A binder approaching the DUF1016 domain-containing protein from Cyanophyceae faced a chemically mixed surface, where aliphatic and aromatic side chains lay among amides and charges on helices and an adjoining loop. The problem was to cover the greasy groups without depriving the polar ones of partners. All structures and binding outcomes described here came from a computer model, and none was measured.

Target sequence: MSKLEPRPSSTLFQEIRDLIDQARQRTAIAVNAELTLLYWQVGQRIHTQILQGDRATYGRQIINTLSAQLTEVYGKGWSKRQLHQCVQFAIAFPELQIVHN

Starting binder, a 73-residue minibinder: SFKERREKMESILREKLGDKIDVNEAFWSILFLIAMGKFDMPPDEILEYLENMPPEELEKLVREAIELAKEKQ

Folding the sequences together gives this model.
């Protein structure tokens, strides 16, 4: 039946697809925000610890040790590179916690 | 200050993305990419980089950040 083009089912499909996509997007955004805040908090705490020392080698030593410990407990995702990025992120955005709260 | 950086970033996102992506969602997506170290530049250069980015490329970047978050779920 060619005159029964997918107009009705296309509209229904598009509306349901939009509902599903919007829910998935909102969920992904919430995950992004929570992970971003976690990374910021991790970076801030590491930065505070590094400021108690007076050498860059102290900071590298902290990150190397912490990466190994976190990887043992939580697995991949806590590489030295990621922890370094967390620190740089916290330095660049020092008031993120206040804004998000 | 961070408030000034946030306002500037939201203004750029609003101008380039319009109604295609919610500004707040785009803002958190960009911050997620920064936290993941996806930008090869100092943080104070990121706003200019975004401001000079073609709107289509910025939309693609934000949507890729959202997809990355789905993979981490």
């Amino acid at each position: 039946m060619s005159k029964l083009e997918p107009r009705p089912s296309s509209t229904l499909f598009q509306e349901i697809r939009d509902l599903i996509d919007q829910a998935r997007q909102r969920t992904a955004i919430a995950v992004n925000a929570e992970l971003t805040l976690l990374y910021w908090q991790v970076g801030q705490r590491i930065h505070t610890q590094i400021l108690q020392g007076d050498r860059a080698t102290y900071g590298r030593q902290i990150i190397n040790t912490l990466s190994a410990q976190l990887t043992e407990v939580y697995g991949k995702g806590w590489s030295k590179r990621q922890l370094h990025q967390c620190v740089q992120f916290a330095i660049a955005f020092p008031e993120l916690q206040i804004v998000h709260n | 200050s961070f408030k000034e950086r946030r306002e500037k970033m939201e203004s750029i996102l609003r101008e380039k993305l319009g109604d295609k992506i919610d500004v707040n969602e785009a803002f958190w997506s960009i911050l997620f990419l920064i936290a993941m170290g996806k930008f090869d530049m100092p943080p104070d250069e990121i706003l200019e980089y975004l401001e000079n980015m073609p709107p289509e490329e910025l939309e693609k970047l934000v949507r890729e950040a959202i997809e990355l978050a789905k993979e981490k779920q």

The binder's second helix supplied much of the starting interface. Each mutant was made from the current lead, initially this design, and compared with it. Changes always refer to binder residues.

L31K replaced a second-helix leucine that rested against target F93. Predicted affinity decreased, and the model could not place the binder with confidence. Burying a charge beside an aromatic surface was probably too costly.

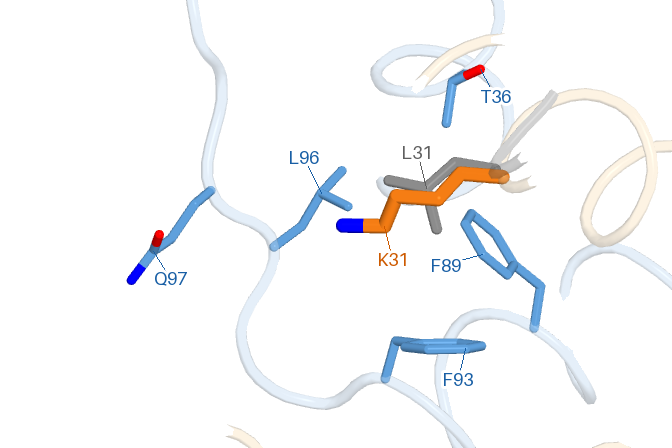
L31K near target T36, F89, F93 and L96, with the old side chain gray, the new one orange and target residues blue. The close-ups each come from a single predicted structure, whose polar contacts are dashed; the text follows the consensus of the predictions, so the two can differ.

L31N+I34T+A69L altered the same leucine, a nearby isoleucine touching target F89 and F93, and a fourth-helix alanine touching target A28. The mutant ranked lower and had no reliable bound arrangement. Making two aromatic-facing side chains polar may have hurt, although no change was isolated.

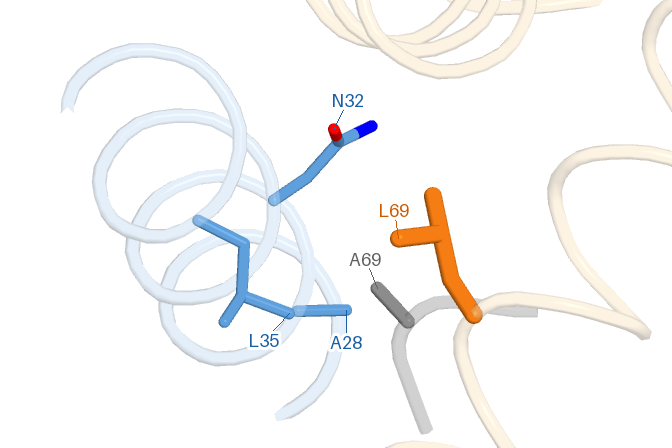
A69L near target A28, N32 and L35.

R5K+A35F+M36F involved the first and second helices. R5 had hydrogen-bonded to the backbone of target A92; A35 had touched target Y39 and F89, its backbone bonding to Q82; M36 had touched target Y39. Computed binding went down, and placement became uncertain. Two adjacent new rings may have crowded the interface.

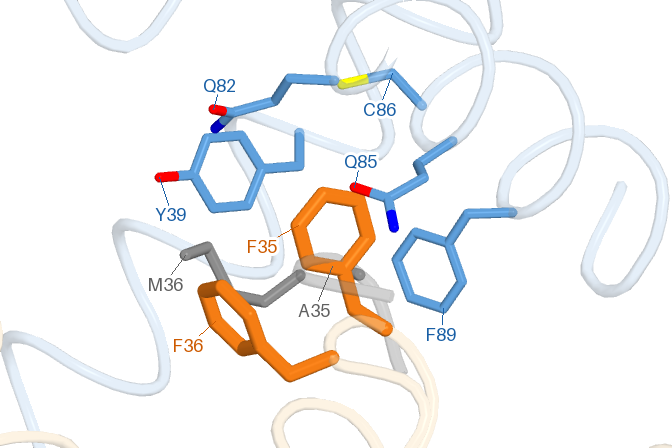
A35F and M36F near target Y39, Q82, Q85, C86 and F89.

R5F alone removed the arginine that bonded to target A92. This mutant came out ahead in the prediction and became the current lead. The new ring lay against target F93, which binder P43 also reached, although binder I34 lost that contact and G37 lost its backbone bond to target R81. Covering an aromatic side chain apparently repaid the lost hydrogen bonds.

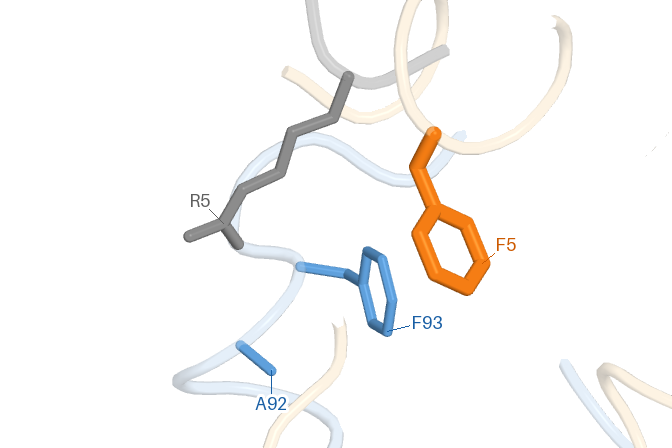
R5F near target A92 and F93.

F2L+D22G+Q73E changed a first-helix ring contacting target F93 and L96, a loop aspartate grazing target Q25, and the terminal glutamine on target V31. The result was expected to be a weaker binder. L2 kept the ring's partners, but G22 and E73 made no lasting contact, and binder P43 left target A92. Small losses around the rim may have added up.

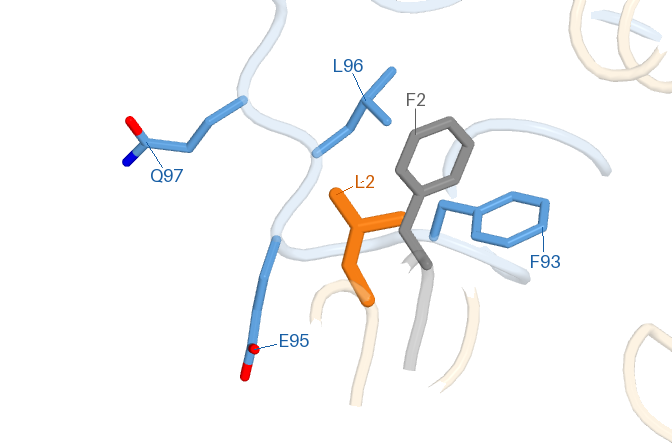
F2L near target F93, E95, L96 and Q97.

F2H+F5K+E25K replaced both rings touching target F93, along with a second-helix glutamate lying against target I29. Predicted affinity decreased sharply, with no dependable docking. Loss of hydrophobic cover over F93 was a plausible cause, but the charge reversal could also have contributed.

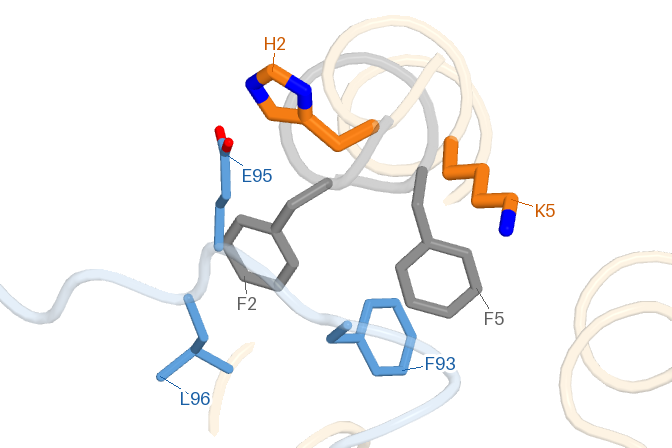
F2H and F5K near target F93, E95 and L96, with the mutant overlaid on the earlier design's pose.

F27Y+F32Y+A35R lay entirely in the second helix. F27 had no regular target partner, F32 touched target L35 and Y39, and A35 touched target Y39 and F89. The mutant came out behind in the prediction. R35 kept those neighbors and hydrogen-bonded to target N32 and T36, but Y32 merely brushed target N32, Y27 remained unengaged, and binder L31 lost target T36. The new bonds seemingly failed to compensate for the lost packing.

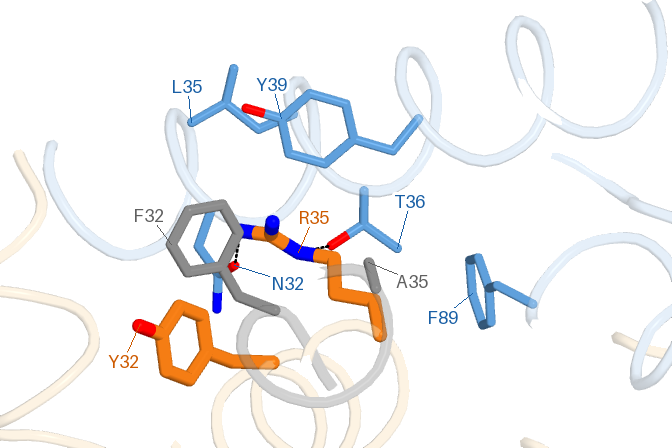
A35R and F32Y near target N32, L35, T36, Y39 and F89.

A69N enlarged a fourth-helix alanine that now only skimmed target V31 and N32. Computed binding went up, and the change was kept. The asparagine settled against target N32 and hydrogen-bonded to it, while binder L31 and I34 regained target F93 and binder W28 reached target L37. A short amide probably suited this spot because it could pair with another amide without much added bulk.

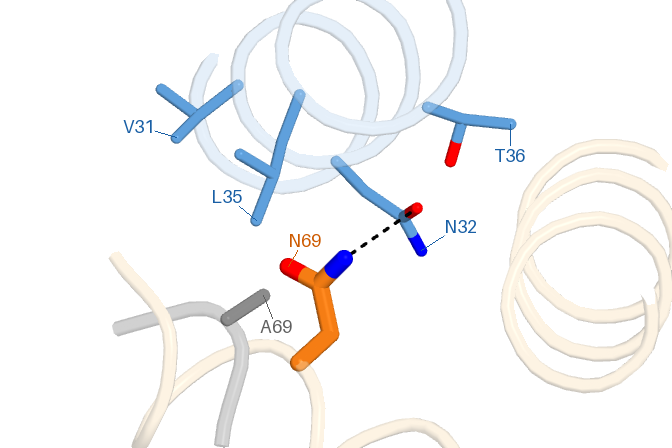
A69N near target V31, N32, L35 and T36.

A35L lengthened the alanine facing target Y39 and F89. The mutant was expected to be a much weaker binder. Leucine retained both contacts, added target T36 and made a backbone bond to target Q82. Elsewhere, however, binder S29 lost its hydrogen bond to target N32, binder W28 left L37, and binder L31 left F93. The larger side chain appeared to have shifted the whole helix.

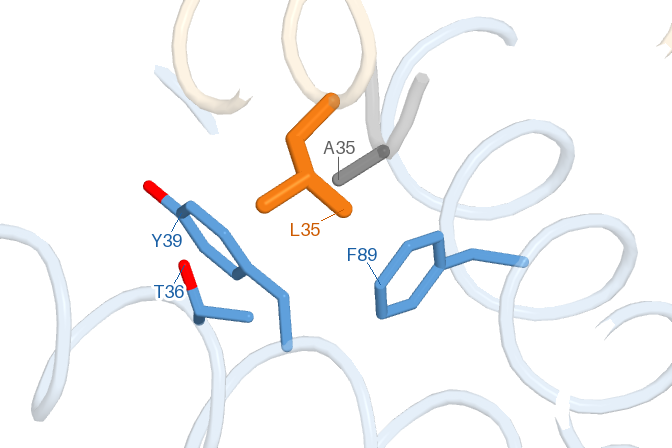
A35L near target T36, Y39 and F89.

S29I+A35Y+Q73N changed that alanine again, together with the serine bonded to target N32 and the glutamine on target V31. It ranked far lower. Y35 extended to target Q85 and C86, I29 met the target's own I29, and N73 made only glancing contact. Binder F32 lost target L35 and Y39, and binder M36 also lost Y39. Crowding and the missing serine hydroxyl were both possible causes.

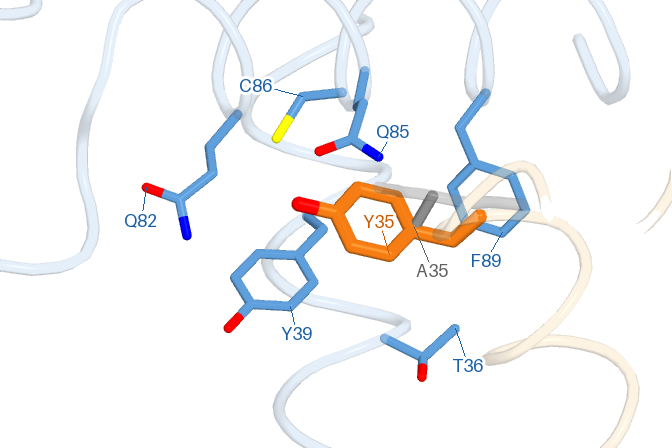
A35Y near target T36, Y39, Q82, Q85, C86 and F89.

A35I placed a β-branched side chain in the same spot against target Y39 and F89. Predicted affinity decreased. Isoleucine made the contacts that leucine had made, with the same losses at binder positions 28, 29 and 31. The repetition suggested that there was little room for anything beyond a methyl group.

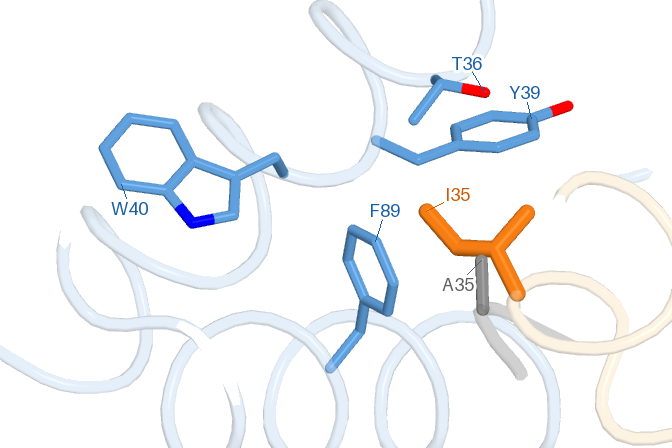
A35I near target T36, Y39, W40 and F89.

E10I+W28Y+L68M combined changes at two noncontacting positions, in the first and fourth helices, with replacement of a second-helix tryptophan touching target A33, T36 and L37. The mutant ranked higher and became the current lead. Y28 lay against target I29, A33 and I98, while I10 and M68 stayed clear of the target. Binder A35 traded target Y39 for T36, and binder L31 and I34 lost target F93. The smaller ring may have fitted better, but effects of the other changes on the binder's fold could not be excluded.

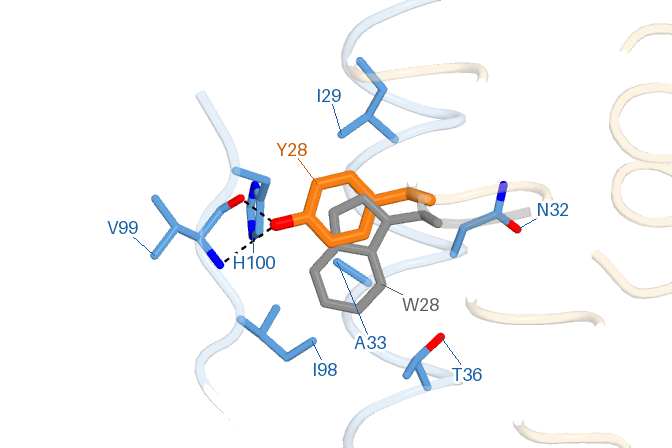
W28Y near target I29, A33, T36 and I98.

F5W expanded the first-helix ring resting on target F93. Computed binding went down. Tryptophan still touched F93, and some contacts appeared elsewhere, but binder E25 lost its hydrogen bond and packing with target Q25, and binder A35 left target T36. The larger ring may have tilted the binder enough to disturb the opposite edge.

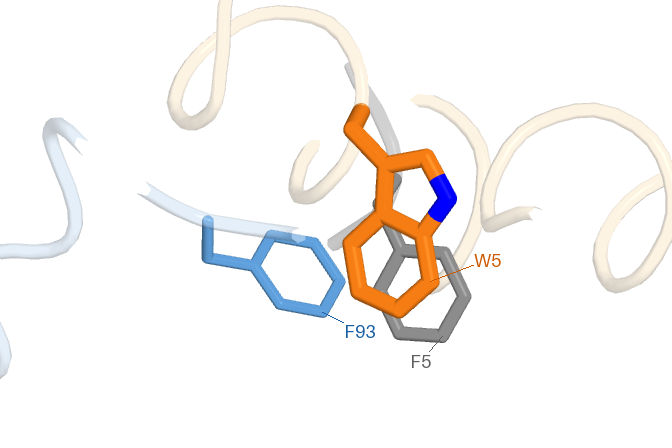
F5W beside target F93.

K72N replaced a fourth-helix lysine that had no persistent contact with the target. The mutant came out far behind in the prediction. N72 also lacked a partner, yet binder D22 and E25 lost their packing with target Q25, and binder Y28 left target I29, while other contacts formed. Nothing at position 72 itself explained so large an effect.

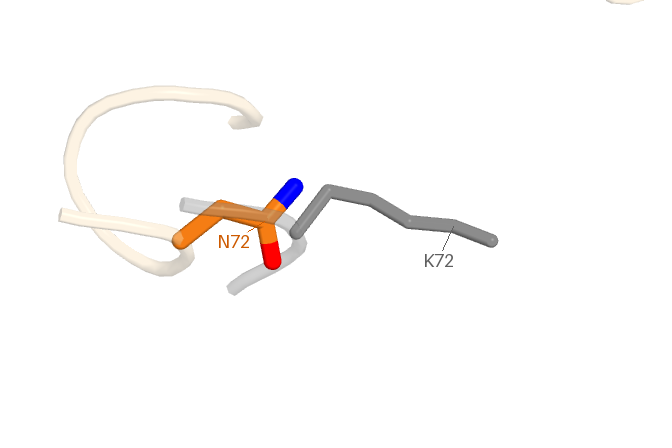
K72N, with no target residue close enough to draw.

K3E reversed the charge of a first-helix residue that did not engage the target. Predicted affinity was essentially unchanged, and the current lead was retained. The glutamate found no partner either, consistent with a position facing solvent.

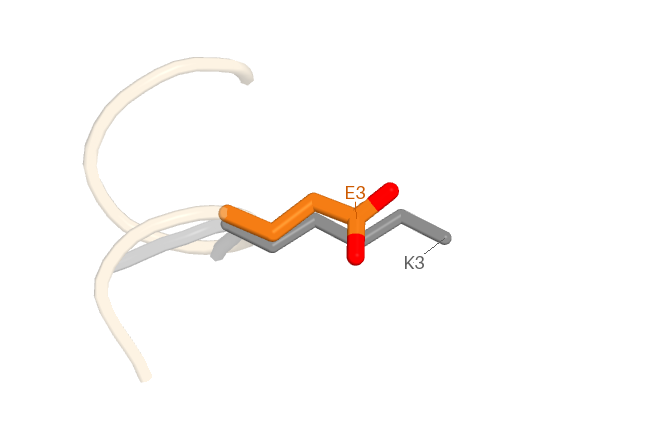
K3E, with no target residue within drawing range.

L31K+G37R+Q73F altered the leucine now touching target T36 and F89, a loop glycine grazing target R81 and Q85, and the glutamine on target V31. Computed binding went down steeply, leaving no trustworthy bound structure. L31K had already been unfavorable alone, and an arginine near target R81 may have added repulsion.

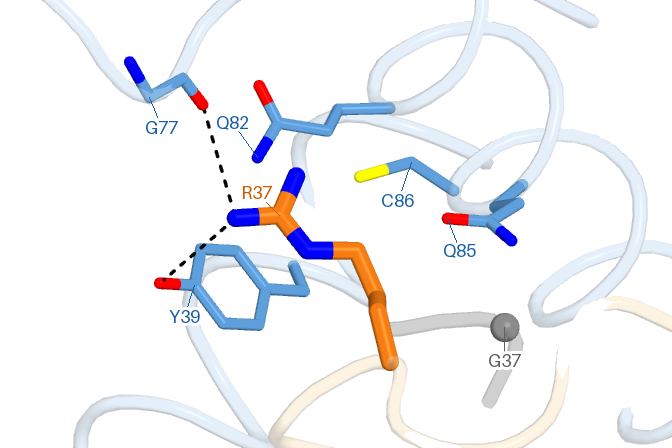
G37R near target Y39, G77, Q82, Q85 and C86.

M36F exchanged the second-helix methionine lying on target Y39 for a ring. The mutant ranked lower. F36 kept Y39 and also touched target Q82, and no contact losses accounted for the result. Methionine's flexibility may have suited this spot better.

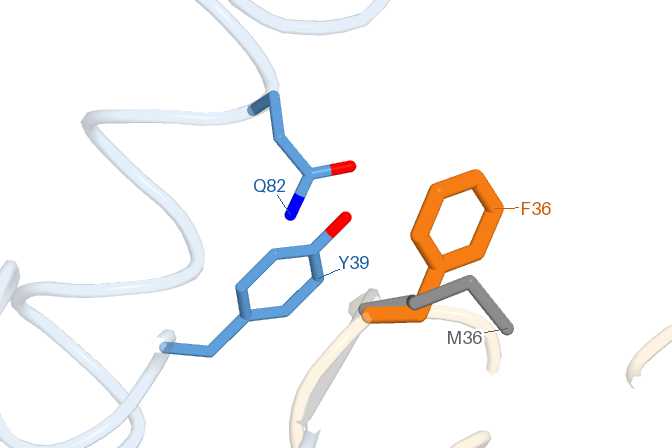
M36F near target Y39 and Q82.

K3E+I30L+K72N changed residues in the first, second and fourth helices, none of which steadily touched the target. Predicted affinity increased, and all three changes were kept. E3 just brushed target Q97, while L30 and N72 remained uninvolved. Contacts did not explain the gain, particularly as K3E alone had been neutral and K72N alone strongly unfavorable. I30L might have adjusted the binder's internal packing, but it was never tested separately.

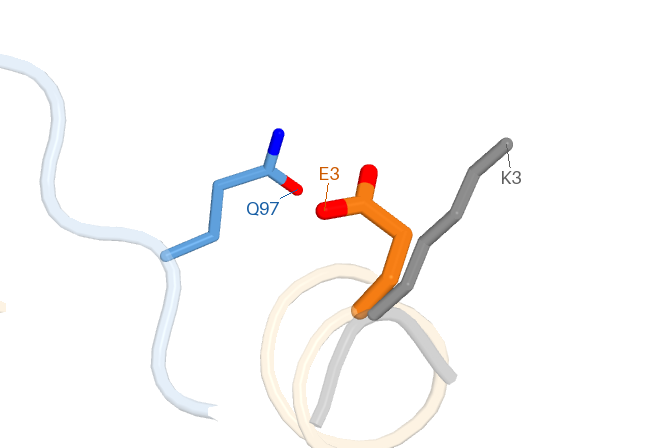
K3E near target Q97.

That mutant was the best design overall, with a confidently modelled interface, and it was expected to be a far stronger binder than the starting design. It carried K3E+R5F+E10I+W28Y+I30L+L68M+A69N+K72N.

Final binder sequence: SFEEFREKMISILREKLGDKIDVNEAFYSLLFLIAMGKFDMPPDEILEYLENMPPEELEKLVREAIEMNKENQ

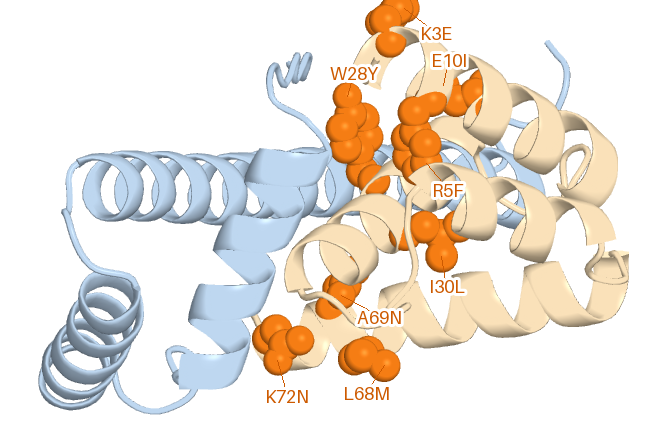
The final complex, with the target pale blue, the binder pale orange and side chains that differ from the start as orange spheres.

For this target, the predictions favored hydrophobic cover over F89 and F93, supplied by binder F2, F5, L31, I34 and P43. Phenylalanine outperformed both arginine and tryptophan at position 5. Binder F32 and the flexible M36 covered target Y39, with a small alanine nearby at 35. Tyrosine at 28, introduced only in combination, met target I29, A33 and I98 and hydrogen-bonded to the backbone of V99.

Around target N32, the predictions favored neutral polar side chains: asparagine at binder position 69, with S29 and Q73 supplying the hydrogen bonds in the final model. Binder D22 and E25 lay along the rim at target Q25. They disfavored lysine at 31, a rigid ring at 36, and every larger residue tried at 35, where added local contacts tended to cost the rest of the helix its fit.